# Mutating a minibinder against the CinA C-terminal domain-containing protein from Clostridia

The target is the CinA C-terminal domain-containing protein from Clostridia.

Target sequence: MDAAFLKYPDAAKVGELLGQKGLTLALAESCTGGLVSARITGVPGSSLYYKGGVVSYDNRVKEKVLGVNAQDLKLYGAVSRQVARGMALGVKDLLEADIALSVTGIAGPGGGTEDKPVGLVYIGLSSREITKEYELHLAGSRDEIRRATVKEALEILRSYLTMQ

Starting binder sequence: SMSIEELIESFPEETRKKAKKLWELIKKGKKTIIIEVESDEESRYLAILYRRIVAELGARNVALITPRRD

Predicted structure:
Amino acid sequence: MDAAFLKYPDAAKVGELLGQKGLTLALAESCTGGLVSARITGVPGSSLYYKGGVVSYDNRVKEKVLGVNAQDLKLYGAVSRQVARGMALGVKDLLEADIALSVTGIAGPGGGTEDKPVGLVYIGLSSREITKEYELHLAGSRDEIRRATVKEALEILRSYLTMQ
Amino acid sequence: SMSIEELIESFPEETRKKAKKLWELIKKGKKTIIIEVESDEESRYLAILYRRIVAELGARNVALITPRRD
Repeated sequence: MDAAFLKYPDAAKVGELLGQKGLTLALAESCTGGLVSARITGVPGSSLYYKGGVVSYDNRVKEKVLGVNAQDLKLYGAVSRQVARGMALGVKDLLEADIALSVTGIAGPGGGTEDKPVGLVYIGLSSREITKEYELHLAGSRDEIRRATVKEALEILRSYLTMQ
Repeated sequence: SMSIEELIESFPEETRKKAKKLWELIKKGKKTIIIEVESDEESRYLAILYRRIVAELGARNVALITPRRD
């Protein structure tokens, strides 16, 4: 059994599928601060399929680097389906990847509102075939929410790749 | 105040079936629950229920995912 499968079985499986299909991946992160990218790059040889990522923590980075629509940021806020979609499309285009995944959310302990509480996370997934958004509702500490986000992001990728 | 069952019955009729499904899956010990929704309003009701259940049961390790149909 490969050591990467023991330590990061979800990321190792995603990498195996990407490699087998000859597909490349790009990531756009916010609340996770690069943790999804770190999990992916923890697998030796990930440079074969991983193009890189953008940590767009400030909204100006989302707009200026990823090309997220400024009106979407204004109308829907950074933690929204629309912005998650824009981040995924933006990083896919910027890095010329086959597949992109984005993460934007409220890891807490602060920053939540009644309408958008701590633990609300959106994940965007974009490929040549589809663009889809996932609304996640998570609970726990800041660290627990960030780790759960990484876990679900990799599961979304694995599930998509398995169905191709 | 309101029981979880009473809360579910307070939701729009079209959302109650999905809300009952969420409650049953959490009671069965499911850790990742995916319920497709027709609107952001439906997702908000399910999120309200999720928060209530987590608060009441301490089920911090449950994730709810509400993908939009379109």

Every structure and every outcome below was computed, with the effect of each mutation inferred from how a structure prediction model judged the interface; nothing was measured.

## 1. Phenylalanine in place of Tyr50, lysine in place of Arg60

As long as phenylalanine in place of Tyr50 and lysine in place of Arg60 were both included, the binder was predicted to underperform the template. Tyr50 sits on the binder's helix 3, where its side chain hydrogen-bonded to the backbone of the target's His137 and Ala139 and packed against His137 and Leu138. Phenylalanine kept the packing but lost both hydrogen bonds, as expected of a ring with no hydroxyl. In the loop after the helix, Lys60 kept Arg60's salt bridge with the target's Glu144 but not its packing on Gly140. The binder's Arg51 also lost a hydrogen bond to the backbone of Leu138. With two mutations made together, this mutant could not say which one cost more. The template stayed as it was.

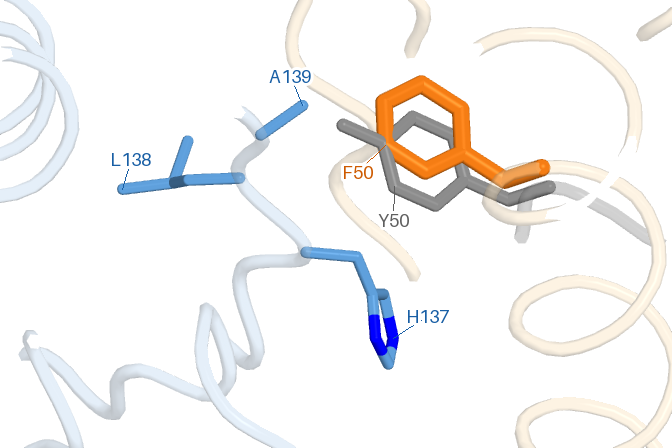
Close-up of phenylalanine in place of Tyr50, with the old side chain in gray, the new one in orange, and the target's His137, Leu138 and Ala139 in blue. In every panel, a dashed line is a polar contact in that particular model; the description keeps to bonds found in a majority of the models.

## 2. Glutamate in place of Thr66

The predicted affinity of the mutant with glutamate in place of Thr66 sank far below the template's. Thr66 lies on the binder's strand 2, where its backbone paired with the backbone of the target's Glu135 and it also hydrogen-bonded to His137. The model could not settle on a confident arrangement for the mutant, so there were no new contacts to read. A likely reason is charge: the mutation put a negative side chain next to the target's own negative Glu135. The template was kept.

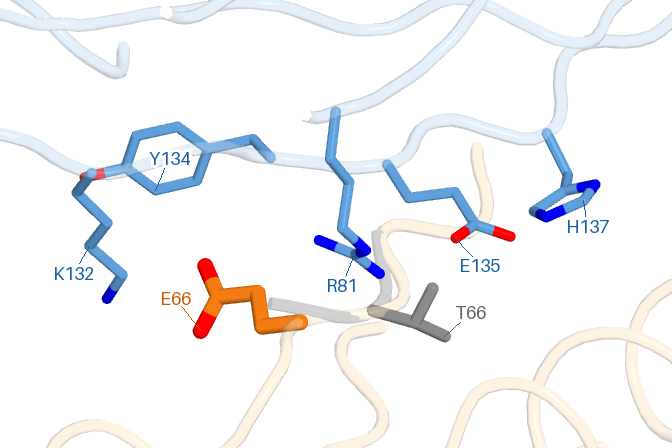
Close-up of glutamate in place of Thr66, with the target's Arg81, Lys132, Tyr134, Glu135 and His137.

## 3. Phenylalanine in place of Leu64

Due to phenylalanine in place of Leu64, the interaction was predicted to be badly undermined. Leu64 is also on strand 2, where its backbone hydrogen-bonded with the backbone of the target's His137 and its side chain packed on the same residue. Phe64 did both of these things too, so the listed contacts do not explain the large loss. The larger aromatic ring may simply have fitted less well in the space leucine had filled, but that is only an inference. The template did not change.

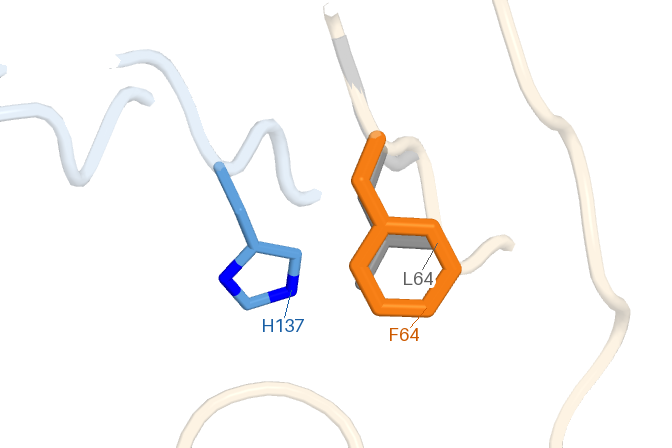
Close-up of phenylalanine in place of Leu64, with the target's His137.

## 4. Arginine in place of Tyr50, arginine in place of Thr66

Status of the double mutant with arginine in place of both Tyr50 and Thr66: predicted affinity greatly diminished versus the template. In the template, Tyr50 bonded to the backbone of the target's His137 and Ala139 and packed on His137 and Leu138, while Thr66 paired with Glu135 and hydrogen-bonded to His137. With both arginines in place, the model gave no arrangement it trusted, so the fate of those contacts is unknown. Swapping an aromatic ring for a long charged chain probably sacrificed packing at position 50. The pair was never split, though, so neither arginine can be blamed alone. The template carried on unchanged.

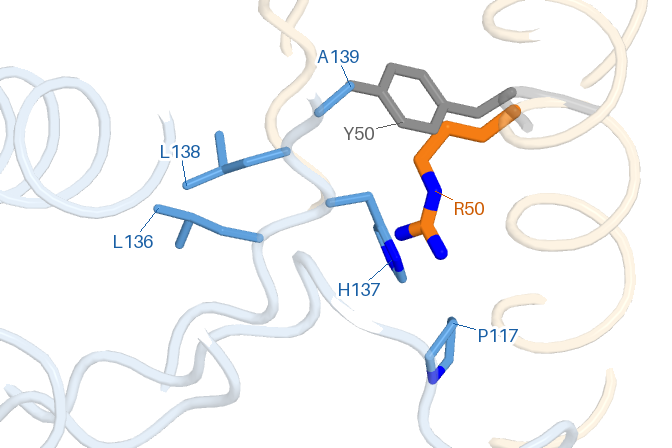
Close-up of arginine in place of Tyr50, with the mutant laid onto the earlier design's pose, beside the target's Pro117, Leu136, His137, Leu138 and Ala139.

## 5. Tryptophan in place of Asp40, tyrosine in place of Ser43

As long as tryptophan in place of Asp40 and tyrosine in place of Ser43 were included, the binder was predicted to fall far short of the template. Both positions are on helix 3. Asp40 formed a salt bridge with the target's Arg81, although it also sat near Glu135, which carries the same charge. Ser43 hydrogen-bonded to Glu135. No reliable pose emerged for the mutant. Two bulky aromatics in place of two small polar side chains may have been too much to accommodate, and tryptophan cannot replace aspartate's charge. The two effects could not be separated, and the template stood.

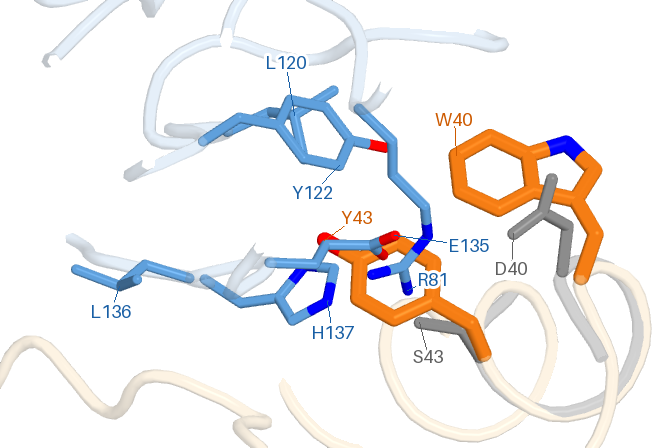
Close-up of tyrosine in place of Ser43 and tryptophan in place of Asp40, with the mutant laid onto the earlier design's pose, beside the target's Arg81, Leu120, Tyr122, Glu135, Leu136 and His137.

## 6. Leucine in place of Arg51

The affinity of the mutant with leucine in place of Arg51 was predicted to sink far below the template's. Arg51, on helix 3, packed on the target's Pro117, and its side chain hydrogen-bonded to the backbone of Val118 and Leu138. Leu51 made only slight contact with Pro117. Leucine is shorter and has no polar group, so it could not replace those hydrogen bonds, which probably accounts for at least part of the loss. Arg51 remained in the template.

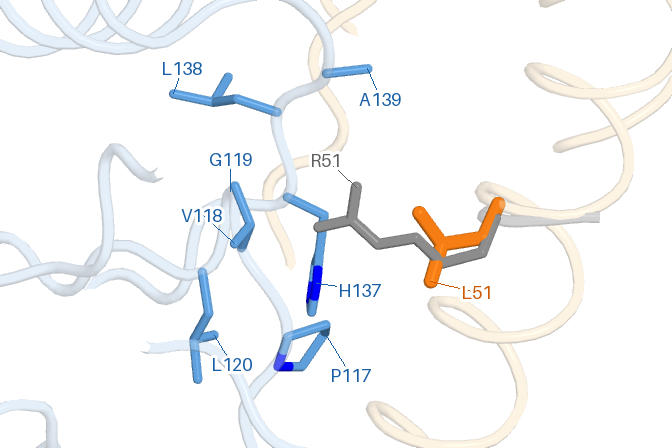
Close-up of leucine in place of Arg51, with the target's Pro117, Val118, Gly119, Leu120, His137, Leu138 and Ala139.

## 7. Threonine in place of Ser43, threonine in place of Ile65

Due to threonine in place of both Ser43 and Ile65, the interaction was predicted to be severely undermined. Ser43 hydrogen-bonded to the target's Glu135 from helix 3. Ile65, on strand 2, packed on Tyr134, Leu136 and Glu152. Again the model offered no pose worth reading. Threonine keeps serine's hydroxyl but is smaller and more polar than isoleucine, so lost greasy packing at position 65 is a plausible cause. No mutant tested either change alone, so that remains a suspicion. The template was untouched.

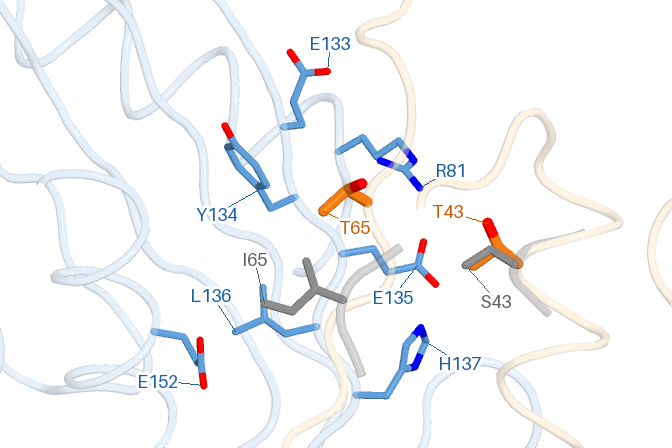
Close-up of threonine in place of Ile65 and of Ser43, with the mutant laid onto the earlier design's pose, beside the target's Arg81, Glu133, Tyr134, Glu135, Leu136, His137 and Glu152.

## 8. Isoleucine in place of Thr66

Status of isoleucine in place of Thr66: predicted affinity improved over the template. On strand 2, Ile66 kept the backbone pairing with the target's Glu135 and packed its side chain on that residue, giving up Thr66's hydrogen bond to His137. Next door, the binder's Pro67 now packed on Tyr134, and on helix 3 Asp40 no longer sat close to the like-charged Glu135. The extra nonpolar packing probably outweighed the lost hydrogen bond. Isoleucine at position 66 was carried forward, and this mutant became the new template.

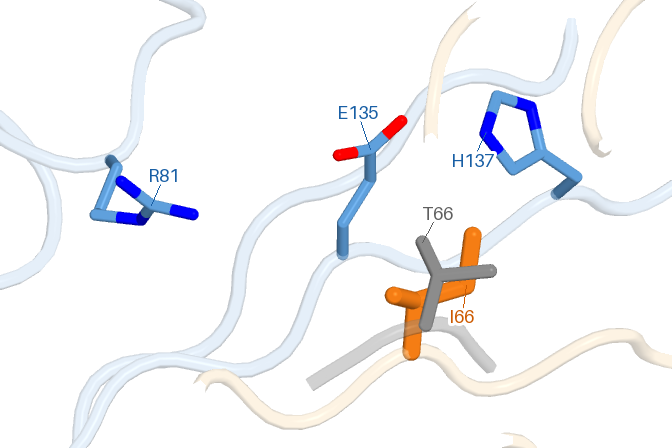
Close-up of isoleucine in place of Thr66, with the target's Arg81, Glu135 and His137.

## 9. Leucine in place of Ala63

As long as leucine in place of Ala63 was included, the binder was predicted to underperform the new template. Ala63, at the start of strand 2, packed on the target's Glu152. Leu63 instead paired with the backbone of His137 and packed on it, and the whole binder shifted. Arg60 gained packing on Ala139, and Val62 on Leu138 and Glu152. In exchange, Thr32 lost its hydrogen bond to Lys151, Ser43 lost its bond to Glu135, and Ala47 lost its packing on His137. The larger side chain probably pushed the binder out of a better-matched position. Ala63 stayed in the template.

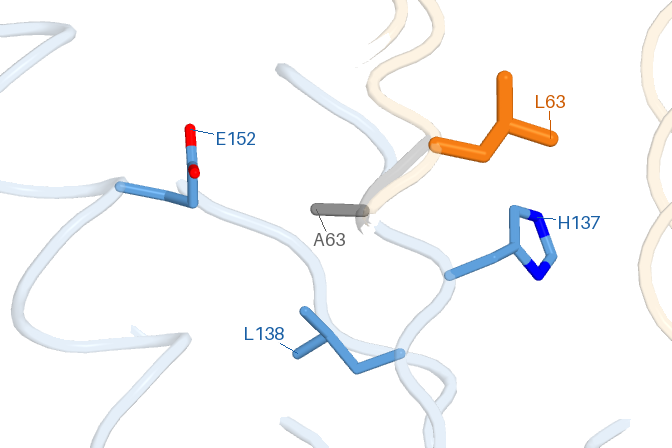
Close-up of leucine in place of Ala63, with the target's His137, Leu138 and Glu152.

## 10. Phenylalanine in place of Ile34, valine in place of Ala59

The mutant with phenylalanine in place of Ile34 and valine in place of Ala59 probably rose above the template in affinity, by the model's prediction. Neither original residue had a steady contact with the target. From strand 1, Phe34 now packed on the target's Tyr134, Glu155 and Ile156, whereas Val59, in a loop, only grazed Ala139. Going by contacts, the broad aromatic ring at position 34 looks like the more likely source of the gain, but the two mutations were not tested apart. Both were carried forward into a new template, alongside Ile66.

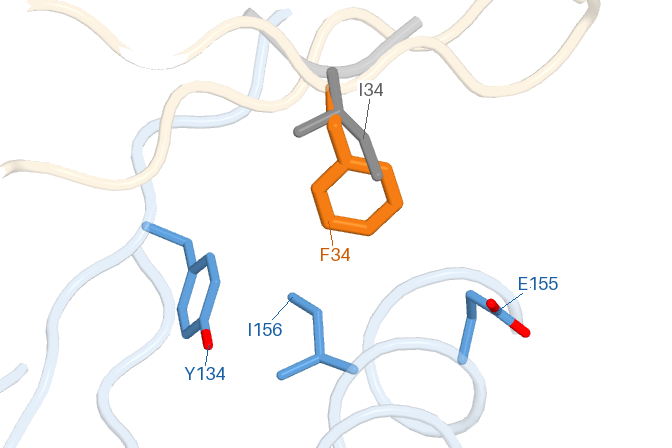
Close-up of phenylalanine in place of Ile34, with the target's Tyr134, Glu155 and Ile156.

## 11. Glycine in place of Ala47

Due to glycine in place of Ala47, the interaction was neither helped nor harmed, according to the prediction. Ala47 sits on helix 3 and packed on the target's His137; Gly47 barely reached it. Alanine's side chain is a single methyl group, so there was probably little packing to lose. A tie was no reason to switch, and the template kept Ala47.

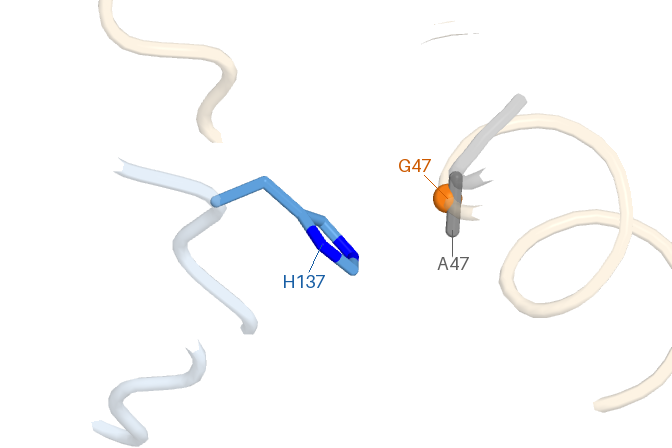
Close-up of glycine in place of Ala47, with the target's His137.

## 12. Lysine in place of Arg60

Status of lysine in place of Arg60: predicted affinity retained from the template. Arg60, in the loop before strand 2, packed on the target's Gly140 and formed a salt bridge with Glu144. Lys60 did both. Either positive side chain can answer the negative charge of Glu144, which probably explains the near-tie. Arg60 stayed in the template.

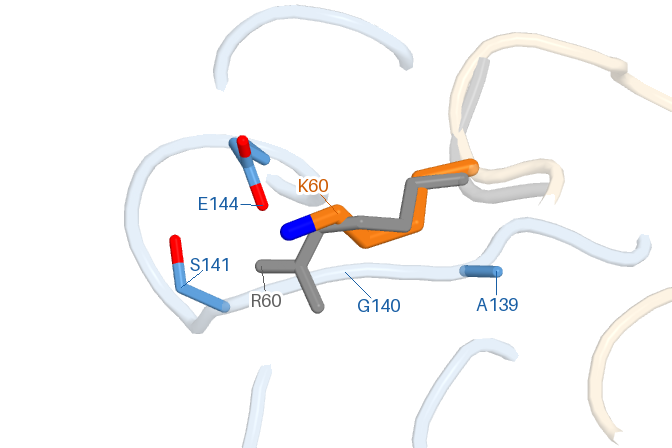
Close-up of lysine in place of Arg60, with the target's Ala139, Gly140, Ser141 and Glu144.

## 13. Glutamate in place of Ile66

As long as glutamate in place of Ile66 was included, the binder was predicted to perform far worse than the template. This time the pose could be read. Glu66 kept the backbone pairing with the target's Glu135, but it lost isoleucine's packing there and brought a second negative charge close to the first. Repulsion between the two is the likely reason, and it agrees with the poor result for glutamate in the starting design. The template held on to Ile66.

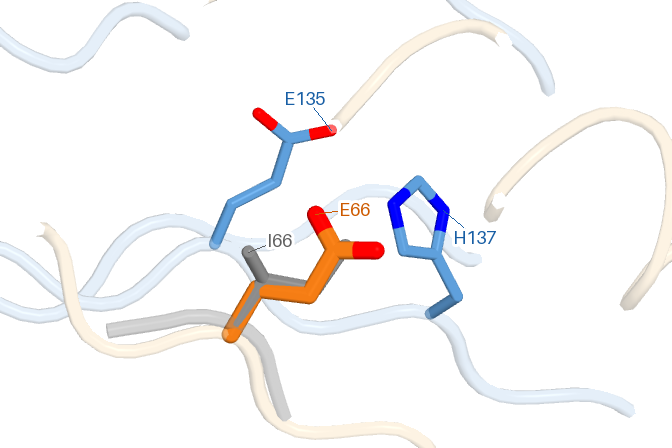
Close-up of glutamate in place of Ile66, with the target's Glu135 and His137.

## 14. Leucine in place of Ala63, with Phe34 present

With leucine in place of Ala63, the affinity probably sank far below that of the template, again as a prediction. In this background, Leu63 packed on the target's Leu136 and Leu138 as well as Glu152, and Ile66 gained packing on His137. Those gains came with losses elsewhere on the binder: Thr32 gave up its hydrogen bond to Glu152 and its packing there, and Arg68 lost its backbone pairing with Glu133. As before, the bigger side chain seems to have bought local contact by disturbing its neighbors. Ala63 stayed.

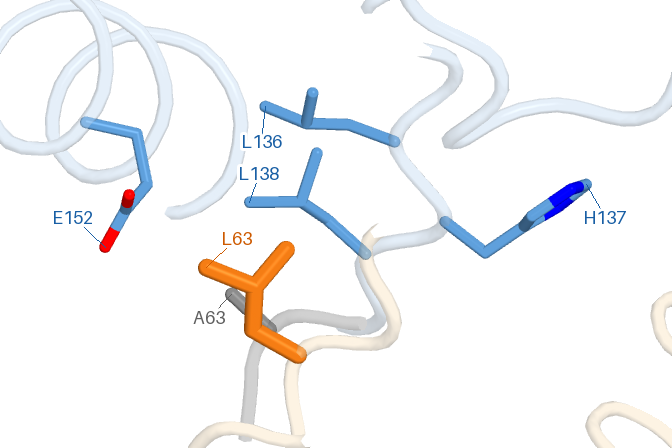
Close-up of leucine in place of Ala63, with the target's Leu136, His137, Leu138 and Glu152.

## 15. Isoleucine in place of Leu64

Due to isoleucine in place of Leu64, the interaction was predicted to be undermined. Ile64 kept the backbone pairing with the target's His137 and the packing on it, so the contacts do not account for the drop. The two side chains are equally greasy and differ in shape, which hints that shape matters here, though no more than that. Leu64 remained in the template.

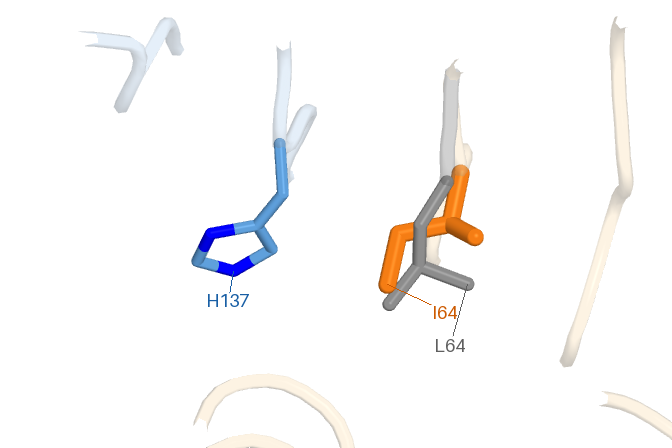
Close-up of isoleucine in place of Leu64, with the target's His137.

## 16. Lysine in place of Arg60, leucine in place of Ala63

Status of lysine in place of Arg60 together with leucine in place of Ala63: predicted affinity greatly diminished versus the template. Lys60 kept the salt bridge with the target's Glu144 and packed on that residue instead of Gly140. Leu63 paired with His137 and packed on it, and the pose shifted. Val62 picked up Leu138 and Glu152, but Leu64 lost both its pairing with His137 and its packing there, moving to Tyr134, which Ile65 no longer touched. Lysine alone had been neutral and leucine alone harmful, so the larger side chain at position 63 was probably the main problem. The template was retained.

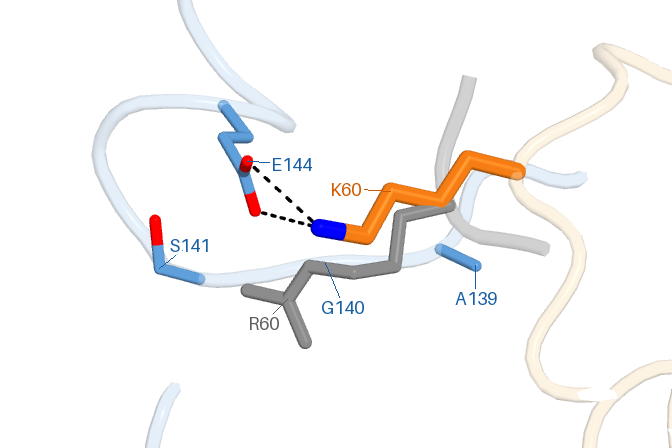
Close-up of lysine in place of Arg60, with the target's Ala139, Gly140, Ser141 and Glu144.

## 17. Phenylalanine in place of Tyr50, alone

As long as phenylalanine in place of Tyr50 was included, the binder was predicted to underperform the template, now with no second mutation to share the blame. Phe50 still packed on the target's His137 and Leu138 but lost the hydrogen bonds to the backbone of His137 and Ala139. The missing hydroxyl is the probable cause. Since lysine at position 60 had been neutral on its own, Phe50 probably also accounted for most of the loss in the first mutant. Tyr50 stayed.

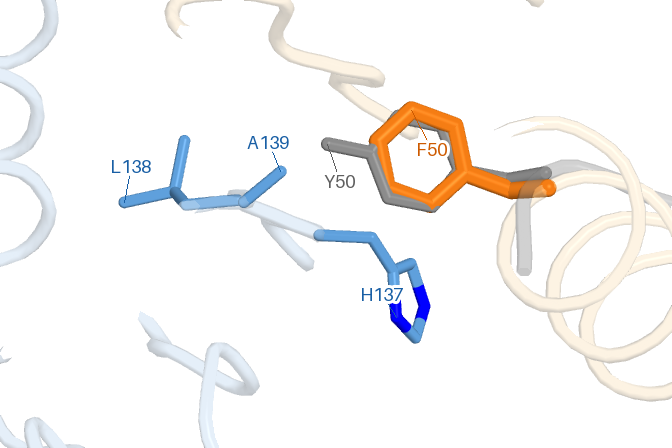
Close-up of phenylalanine in place of Tyr50, with the target's His137, Leu138 and Ala139.

## 18. Leucine in place of Val62, glutamine in place of Leu64

The affinity of the mutant with leucine in place of Val62 and glutamine in place of Leu64 was predicted to sink far below the template's. Val62 had only grazed the target's His137 and Leu138, and Leu62 did little more, adding a faint touch on Ala139. Gln64 kept both the pairing with His137 and the packing on it. Arg68 lost its backbone pairing with Glu133. Putting a polar side chain where a greasy one had packed may well have hurt, but the contacts show little of it, and the pair was not separated. The template was unchanged.

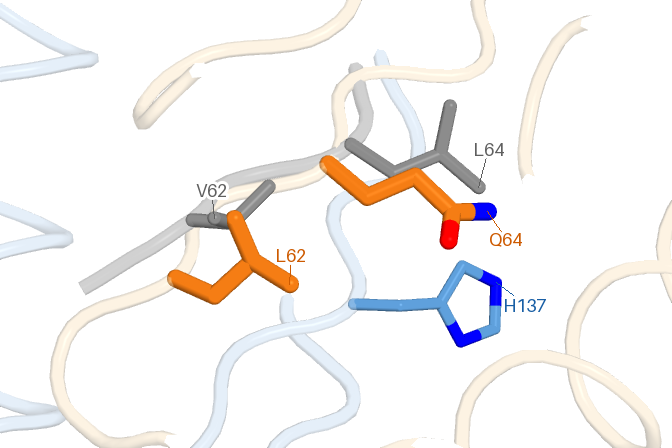
Close-up of glutamine in place of Leu64 and leucine in place of Val62, with the target's His137.

## 19. Lysine in place of Arg68

Due to lysine in place of Arg68, the interaction was left about as strong as before, by prediction. Arg68, near the end of the binder, packed on the target's Arg81 despite the like charge, and its backbone paired with Glu133. Lys68 lost the packing and the pairing and still sat near Arg81. Meanwhile, the binder's Glu36 gained a salt bridge with Lys132, which may have offset the losses. The template kept Arg68.

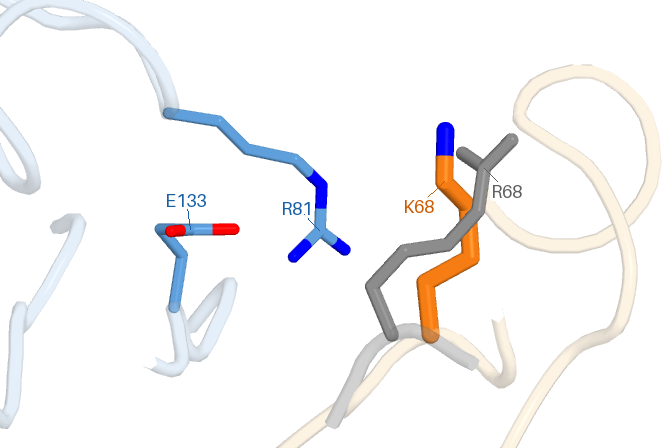
Close-up of lysine in place of Arg68, with the target's Arg81 and Glu133.

## The best design

The best design overall was the template set by the tenth mutant. It carried phenylalanine in place of Ile34, valine in place of Ala59 and isoleucine in place of Thr66, and it was predicted to bind far better than the starting design.

Final binder sequence: SMSIEELIESFPEETRKKAKKLWELIKKGKKTIFIEVESDEESRYLAILYRRIVAELGVRNVALIIPRRD

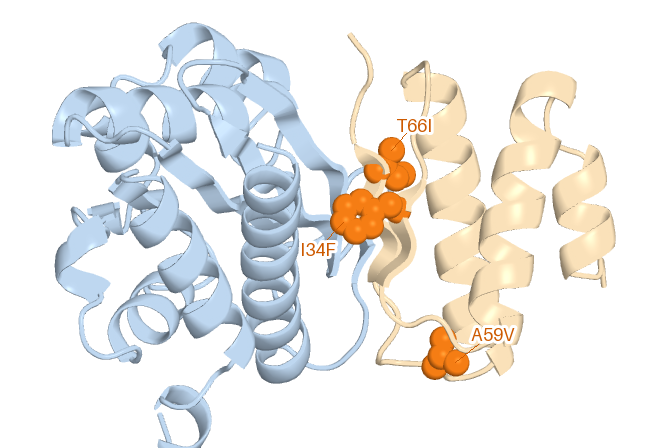
The whole final complex, with the target in pale blue, the binder in pale orange, and the side chains that differ from the start shown as orange spheres.

## What this target wants from a binder

The predictions favor a binder strand paired with the target's strand from Lys132 to Leu138, with a helix beside it.

On that strand, position 66 favored a nonpolar side chain. Isoleucine beat threonine, and glutamate failed in both backgrounds, so negative charge next to the target's Glu135 is best avoided. Position 64 favored leucine over phenylalanine and isoleucine; glutamine also did badly, though only alongside another mutation. Position 63 favored small alanine, because leucine lost every time. Ile65 packed well on Tyr134, Leu136 and Glu152, but its replacement was tested only together with a change at Ser43, so its importance is likely rather than shown.

On the helix, position 50 favored tyrosine, which combines an aromatic ring with a hydroxyl that can hydrogen-bond. Position 51 favored arginine over leucine. Position 47 tolerated glycine, so it appears to matter little. Asp40 and Ser43 are sensibly left small and polar, although the evidence comes only from paired mutations.

Around the edges, an aromatic at position 34 looked useful against Tyr134, Glu155 and Ile156, with the caveat that it arrived together with Val59. Position 60 wanted a positive charge facing Glu144, and arginine or lysine served equally well. Position 68 accepted either one too.

The broader lesson is that added contact was not enough: a larger side chain that displaced its neighbors was predicted to cost more than it gained.